# Tuning a nanobody against a Ner winged helix-turn-helix protein

Target, a Ner winged helix-turn-helix DNA-binding domain-containing protein from Rhodospirillales: MDEASSPRQEDETTADWHPADVLAALKKRGLTLAGLSTSNGYHSTAAGKALKRQWPALERLIAEAIGRKPAEIWPSRYRAMPNASQPEYSDDRSA

Starting nanobody: EVQLVESGGGLVQAGGSLRLSCVASGIDISLNFMAWYRQPPGNERDWVATIYKNFLNYADSVKGRFTVSRDNAKNTLYLQMNSLEPEDTATYYCWDIRNRIWGQGTLVTVSS

The site combined a target loop, G30 to T32, with helical surfaces contributing K28, R29, G35 to N40, and L61 to I66. It offered nonpolar side chains at L31, L36 and A65, polar ones at S39 and N40, and accessible backbone. Numbering is sequential along each chain and follows no antibody scheme.

All structures and outcomes here were computed, and no affinity was measured. Each trial changed the baseline, meaning the best nanobody so far.

## 1. F33H+T50R

F33H+T50R reduced predicted binding. F33 in CDR1 had rested against target L31, L36, E64 and A65, while T50 in CDR2 hydrogen-bonded to the target's R29 backbone and touched G30 and L31. The variant could not be placed reliably. Histidine may have been too polar, or arginine too long for a position so near the backbone.

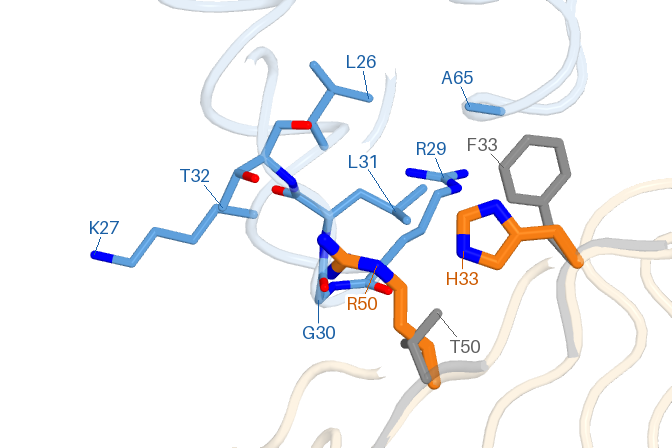
F33H+T50R overlaid on the baseline pose near target R29, L31 and A65, with old side chains gray, new ones orange and target residues blue. In every panel, a dashed line is a polar contact in that particular model; the text counts only contacts that most of the models share.

## 2. I97Y+R98I

With I97Y+R98I in CDR3, predicted binding was reduced. I97 had leaned on target R29, and R98 had formed a salt bridge with target E64. No dependable model emerged, so the missing charge and the added bulk of tyrosine both remained possible causes.

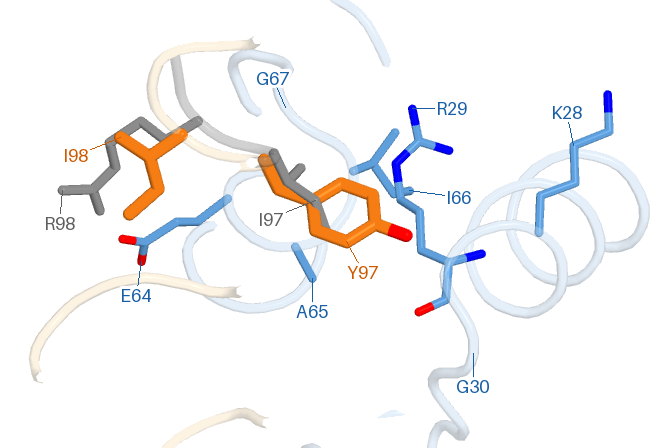
I97Y+R98I overlaid on the baseline pose beside target R29 and E64.

## 3. I29A+N54A

I29A+N54A improved predicted binding and became the baseline. Binder position 29, in CDR1, had no persistent target contact before or after, and N54A in CDR2 removed a hydrogen bond to target S39. Elsewhere, binder Y52 gained contact with target L31, while F33 lost target L36 and E64, and F55 lost target G30. These contacts did not explain the gain.

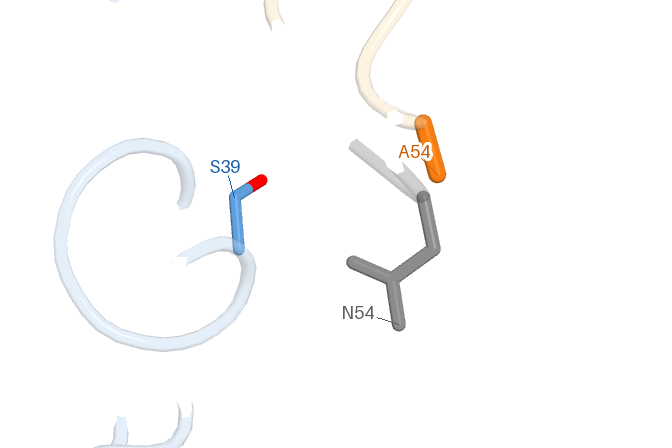
N54A beside target S39.

## 4. T50S+F55L

Predicted binding was greatly reduced by T50S+F55L in CDR2. T50 had touched target G30, and the F55 ring had covered target L31 and G35. Serine keeps the hydroxyl but lacks a methyl, and leucine has no flat face, so packing probably suffered, although the variant's position was uncertain.

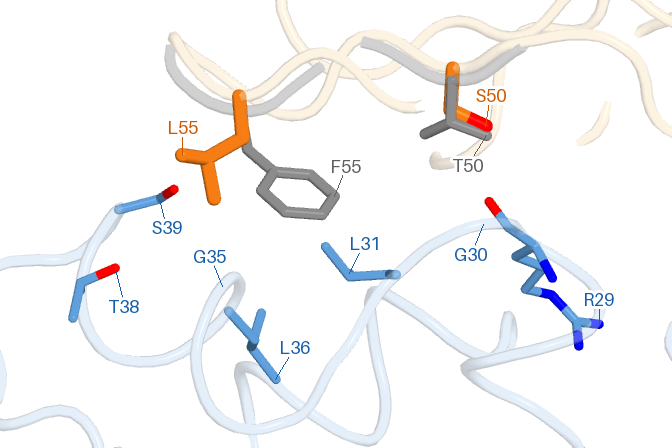
T50S+F55L overlaid on the baseline pose near target G30, L31 and G35.

## 5. Y52F+F55Q

Y52F+F55Q sharply reduced predicted binding. Y52 in CDR2 had lain across target L31, L36, S39 and N40, hydrogen-bonding to N40. The pair removed its hydroxyl and replaced the F55 ring with a polar amide. Either could explain why no convincing complex was found.

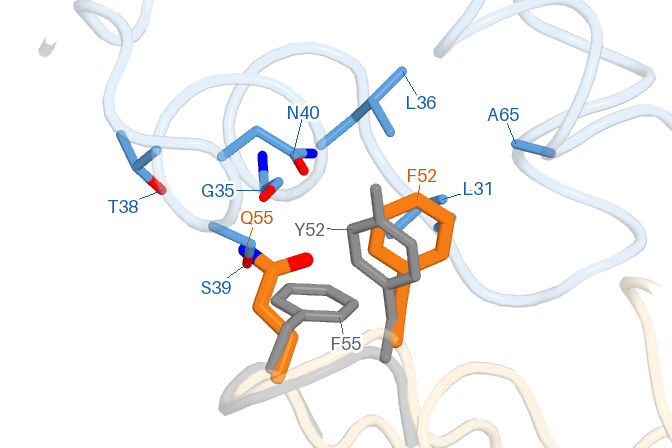
Y52F+F55Q overlaid on the baseline pose near target L31, G35 and N40.

## 6. Y52D+F55L

Y52D+F55L left predicted binding much reduced. Both rings that had met target L31 were gone, and the model did not settle on an arrangement. Placing aspartate's charge against the target's leucines was plausibly costly, but its effect could not be separated from that of F55L.

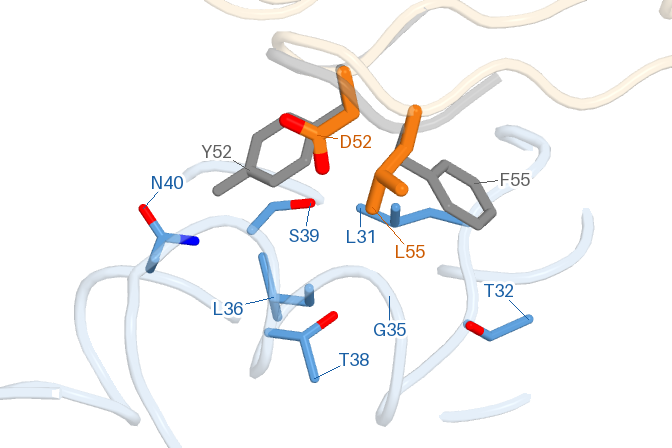
Y52D+F55L overlaid on the baseline pose near target L31, L36 and N40.

## 7. Y52L+R98D

With Y52L+R98D, predicted binding was strongly reduced. Leucine could not reproduce the hydrogen bond from Y52 to target N40, and aspartate put a negative charge where R98 had touched target E64. Repulsion seemed reasonable, but there was no trustworthy structure to check it against.

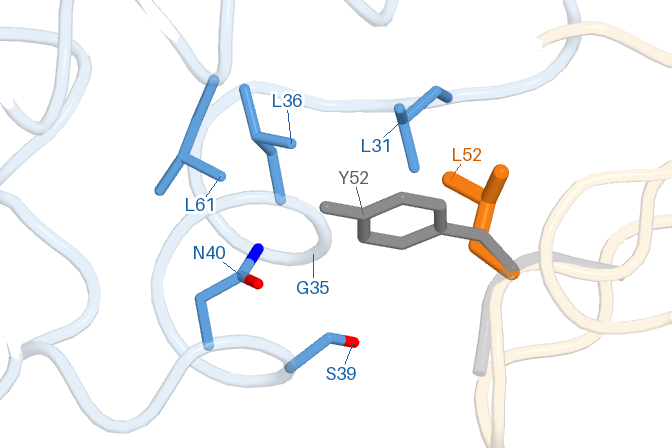
Y52L overlaid on the baseline pose near target L36, S39 and N40.

## 8. F33W+T50I

F33W+T50I greatly reduced predicted binding. Tryptophan enlarged a ring that had sat against target L31 and A65, while isoleucine removed the hydroxyl facing the target's R29 backbone. With the binding geometry unresolved, both crowding and a lost hydrogen bond were candidates.

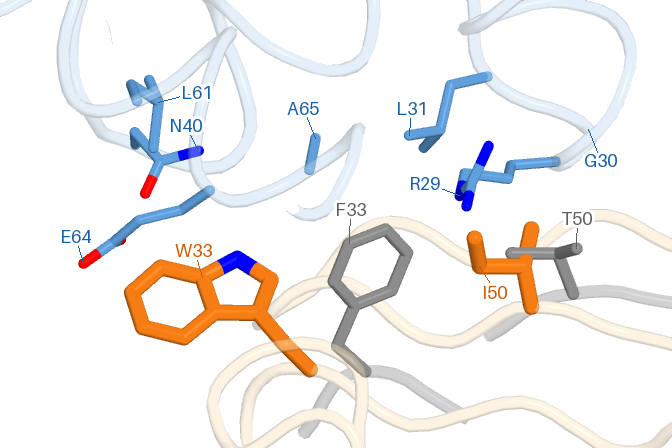
F33W+T50I near target R29, L31 and A65.

## 9. F33W

Made alone, F33W sharply reduced predicted binding. This change was therefore enough to leave the nanobody without a reliable placement. The space beside target L31 and A65 apparently suited phenylalanine better than the wider indole.

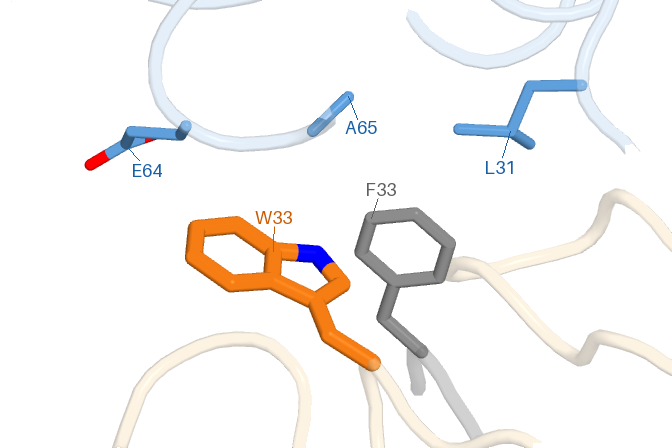
F33W beside target L31, E64 and A65.

## 10. N57D+R100K

Predicted binding was much reduced with N57D+R100K. N57 in CDR2 and R100 in CDR3 had hydrogen-bonded to the target backbone at G30 and G67, respectively. Aspartate lacks asparagine's donor group, and lysine lacks arginine's reach and planar donor geometry. Either bond might have failed, though the model was too uncertain to show which.

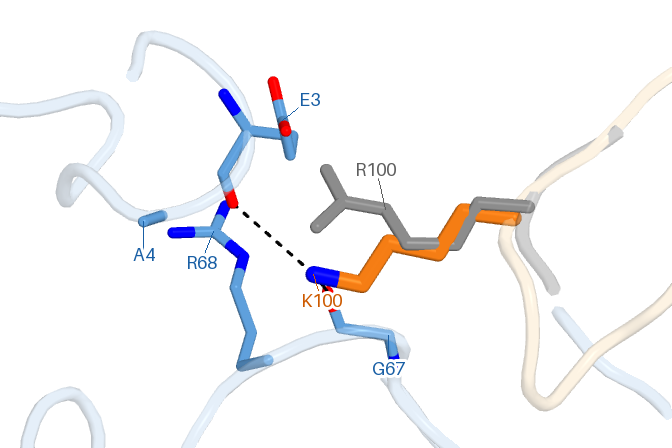
R100K near target G67 and R68.

## 11. I97Q

I97Q improved predicted binding and joined I29A+N54A in the baseline. I97 had only grazed target R29 and A65. Glutamine settled against both, hydrogen-bonding to R29 and to the A65 backbone. Its longer, flexible side chain seemed to deliver an amide to polar groups that isoleucine could not satisfy.

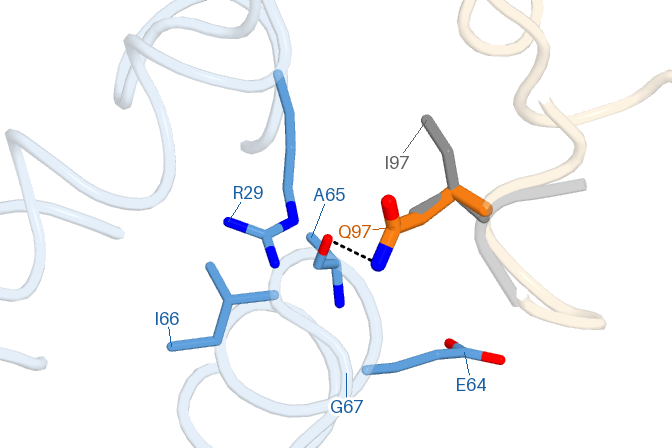
I97Q beside target R29 and A65.

## 12. T50V

T50V strongly reduced predicted binding. Valine still touched target G30 but made no hydrogen bond to the R29 backbone. Framework residue Y37 also lost its bond to the target's K28 backbone, and Y52 lost target L31 and S39, although F33 gained target R29. Since valine and threonine have nearly the same shape, the hydroxyl was probably what mattered.

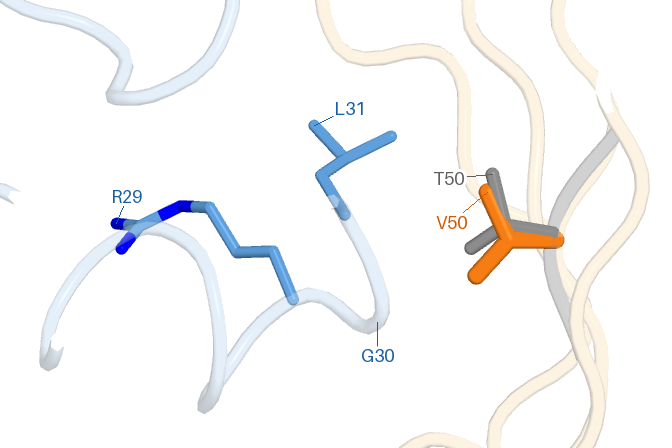
T50V near target R29, G30 and L31, with the old binder overlaid on the new pose.

## 13. Y52F

With Y52F alone, predicted binding was greatly reduced. The hydrogen bond to target N40 disappeared and the nanobody shifted, its ring keeping target L36 but trading L31 and S39 for L61 and E64. Binder Y37, T50 and K53 lost contacts too. The tyrosine hydroxyl appeared to hold the wider interface in register.

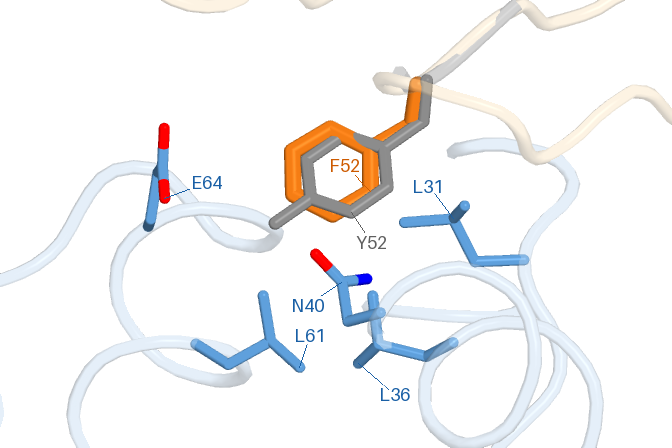
Y52F near target L36, N40 and L61, with the old binder overlaid on the new pose.

## 14. F33L+R100S

F33L+R100S left predicted binding sharply reduced, with no well-defined complex. Leucine may have fitted target L31 and A65 less well than the ring had, and serine was probably too short to reach the target's G67 backbone as R100 did.

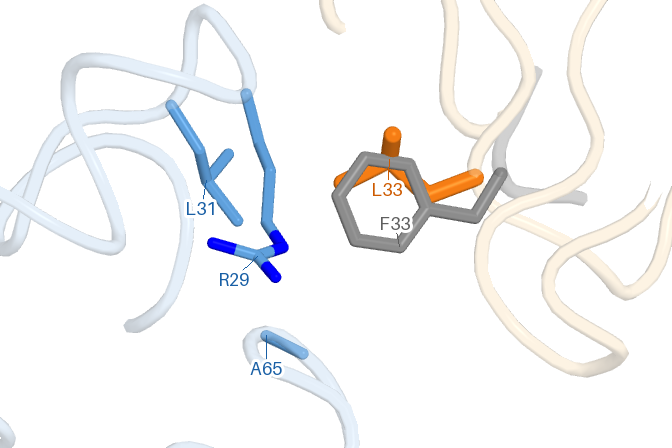
F33L overlaid on the baseline pose near target R29, L31 and A65.

## 15. Y52V+F55V

Y52V+F55V greatly reduced predicted binding. Together the rings had covered target L31, G35, L36 and S39, with Y52 bonding to N40. Short, branched valines could offer no such bond and presumably spanned less surface, but their contacts could not be assigned with confidence.

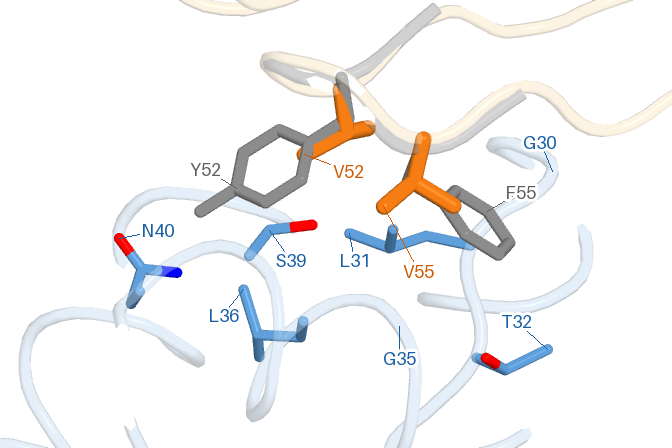
Y52V+F55V overlaid on the baseline pose near target L31, G35 and N40.

## 16. F33L+Y52W

With F33L+Y52W, predicted binding was much reduced. L33 retained target L31 and A65, but W52 lost the bond to target N40 and lay against L36, L61, E64 and A65. Binder Q97 switched its backbone bond from target A65 to I66, and T50 and K53 lost packing, while F55 gained target G30. The resemblance to Y52F pointed toward position 52 without clearing F33L.

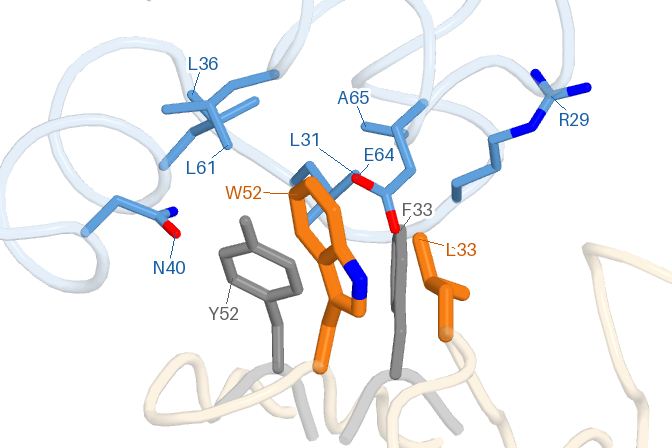
F33L+Y52W near target L31, L36, L61 and A65.

## 17. N32P+A54D

N32P+A54D improved predicted binding, and both changes entered the baseline. D54 hydrogen-bonded to target S39, which alanine had not engaged, and binder F55 gained contact with target T32. Binder position 32 made no lasting contact as either residue. A carboxylate is a good partner for a serine hydroxyl, and proline may have stiffened CDR1, but neither change was tested alone.

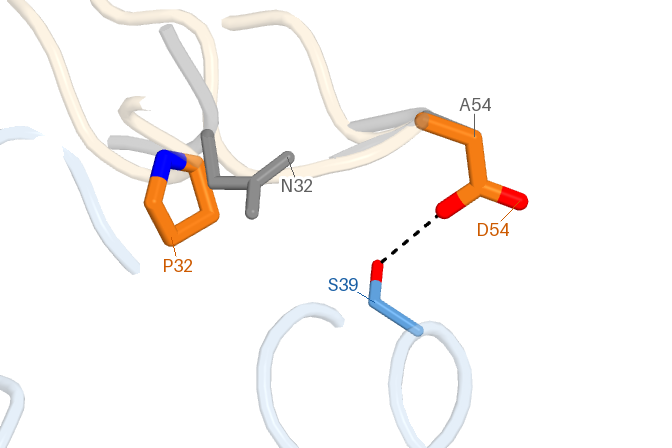
N32P+A54D with target S39.

## 18. P32N+Q97I

P32N+Q97I strongly reduced predicted binding. Isoleucine touched target R29 but lost glutamine's hydrogen bonds to R29 and the A65 backbone. Binder N32 stayed clear of the target, and F55 lost target T32. This agreed with trial 11 on the value of glutamine, although removing the proline may also have contributed.

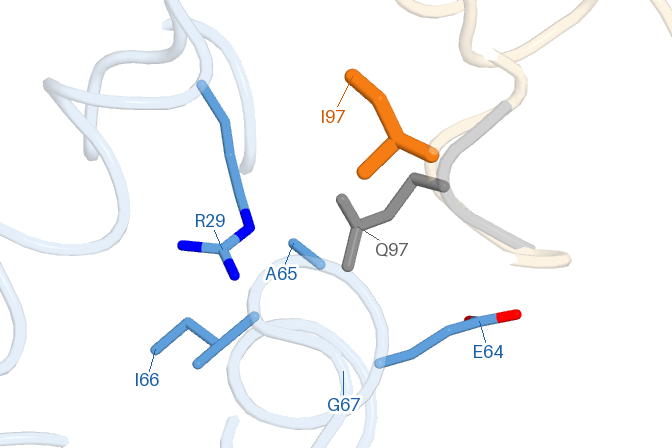
Q97I beside target R29 and A65.

## What the predictions favor

The best design carried I29A+N32P+N54D+I97Q relative to the start, with greatly improved predicted binding and a confidently modelled interface.

Final nanobody: EVQLVESGGGLVQAGGSLRLSCVASGIDASLPFMAWYRQPPGNERDWVATIYKDFLNYADSVKGRFTVSRDNAKNTLYLQMNSLEPEDTATYYCWDQRNRIWGQGTLVTVSS

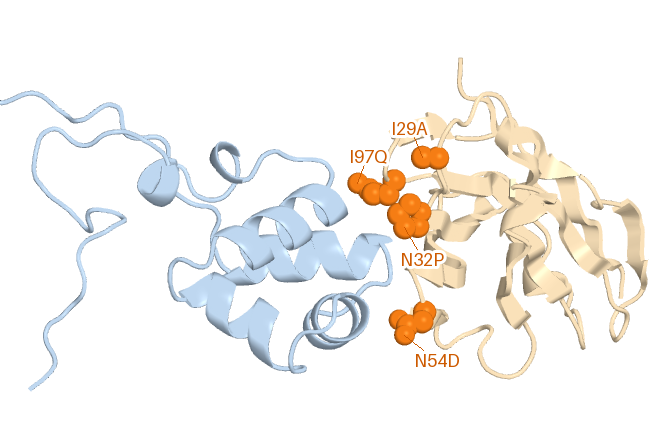
The final complex, with the target pale blue, the binder pale orange and side chains that differ from the start as orange spheres.

The predictions favor aromatic side chains around target L31: phenylalanine at binder positions 33 and 55, and tyrosine at 52, which also bonds to target N40. The case for F55 is less direct, because it was only changed in pairs.

Around that patch they favor well-placed hydrogen bonds, most clearly from threonine at 50 to the target's R29 backbone and from glutamine at 97 to target R29 and A65. Binder Y37, N57 and R100 engaged more target backbone, W47 covered target R29 and G30, and K53 and D54 bonded to target N40 and S39, respectively. Binder A29, P32 and D54 were favored only as parts of pairs.

The clearest things to avoid are removing the hydroxyl at 50 or 52 and enlarging 33 to tryptophan. At this site, even a close match in shape greatly reduced predicted binding when it lacked the polar atom that met the target.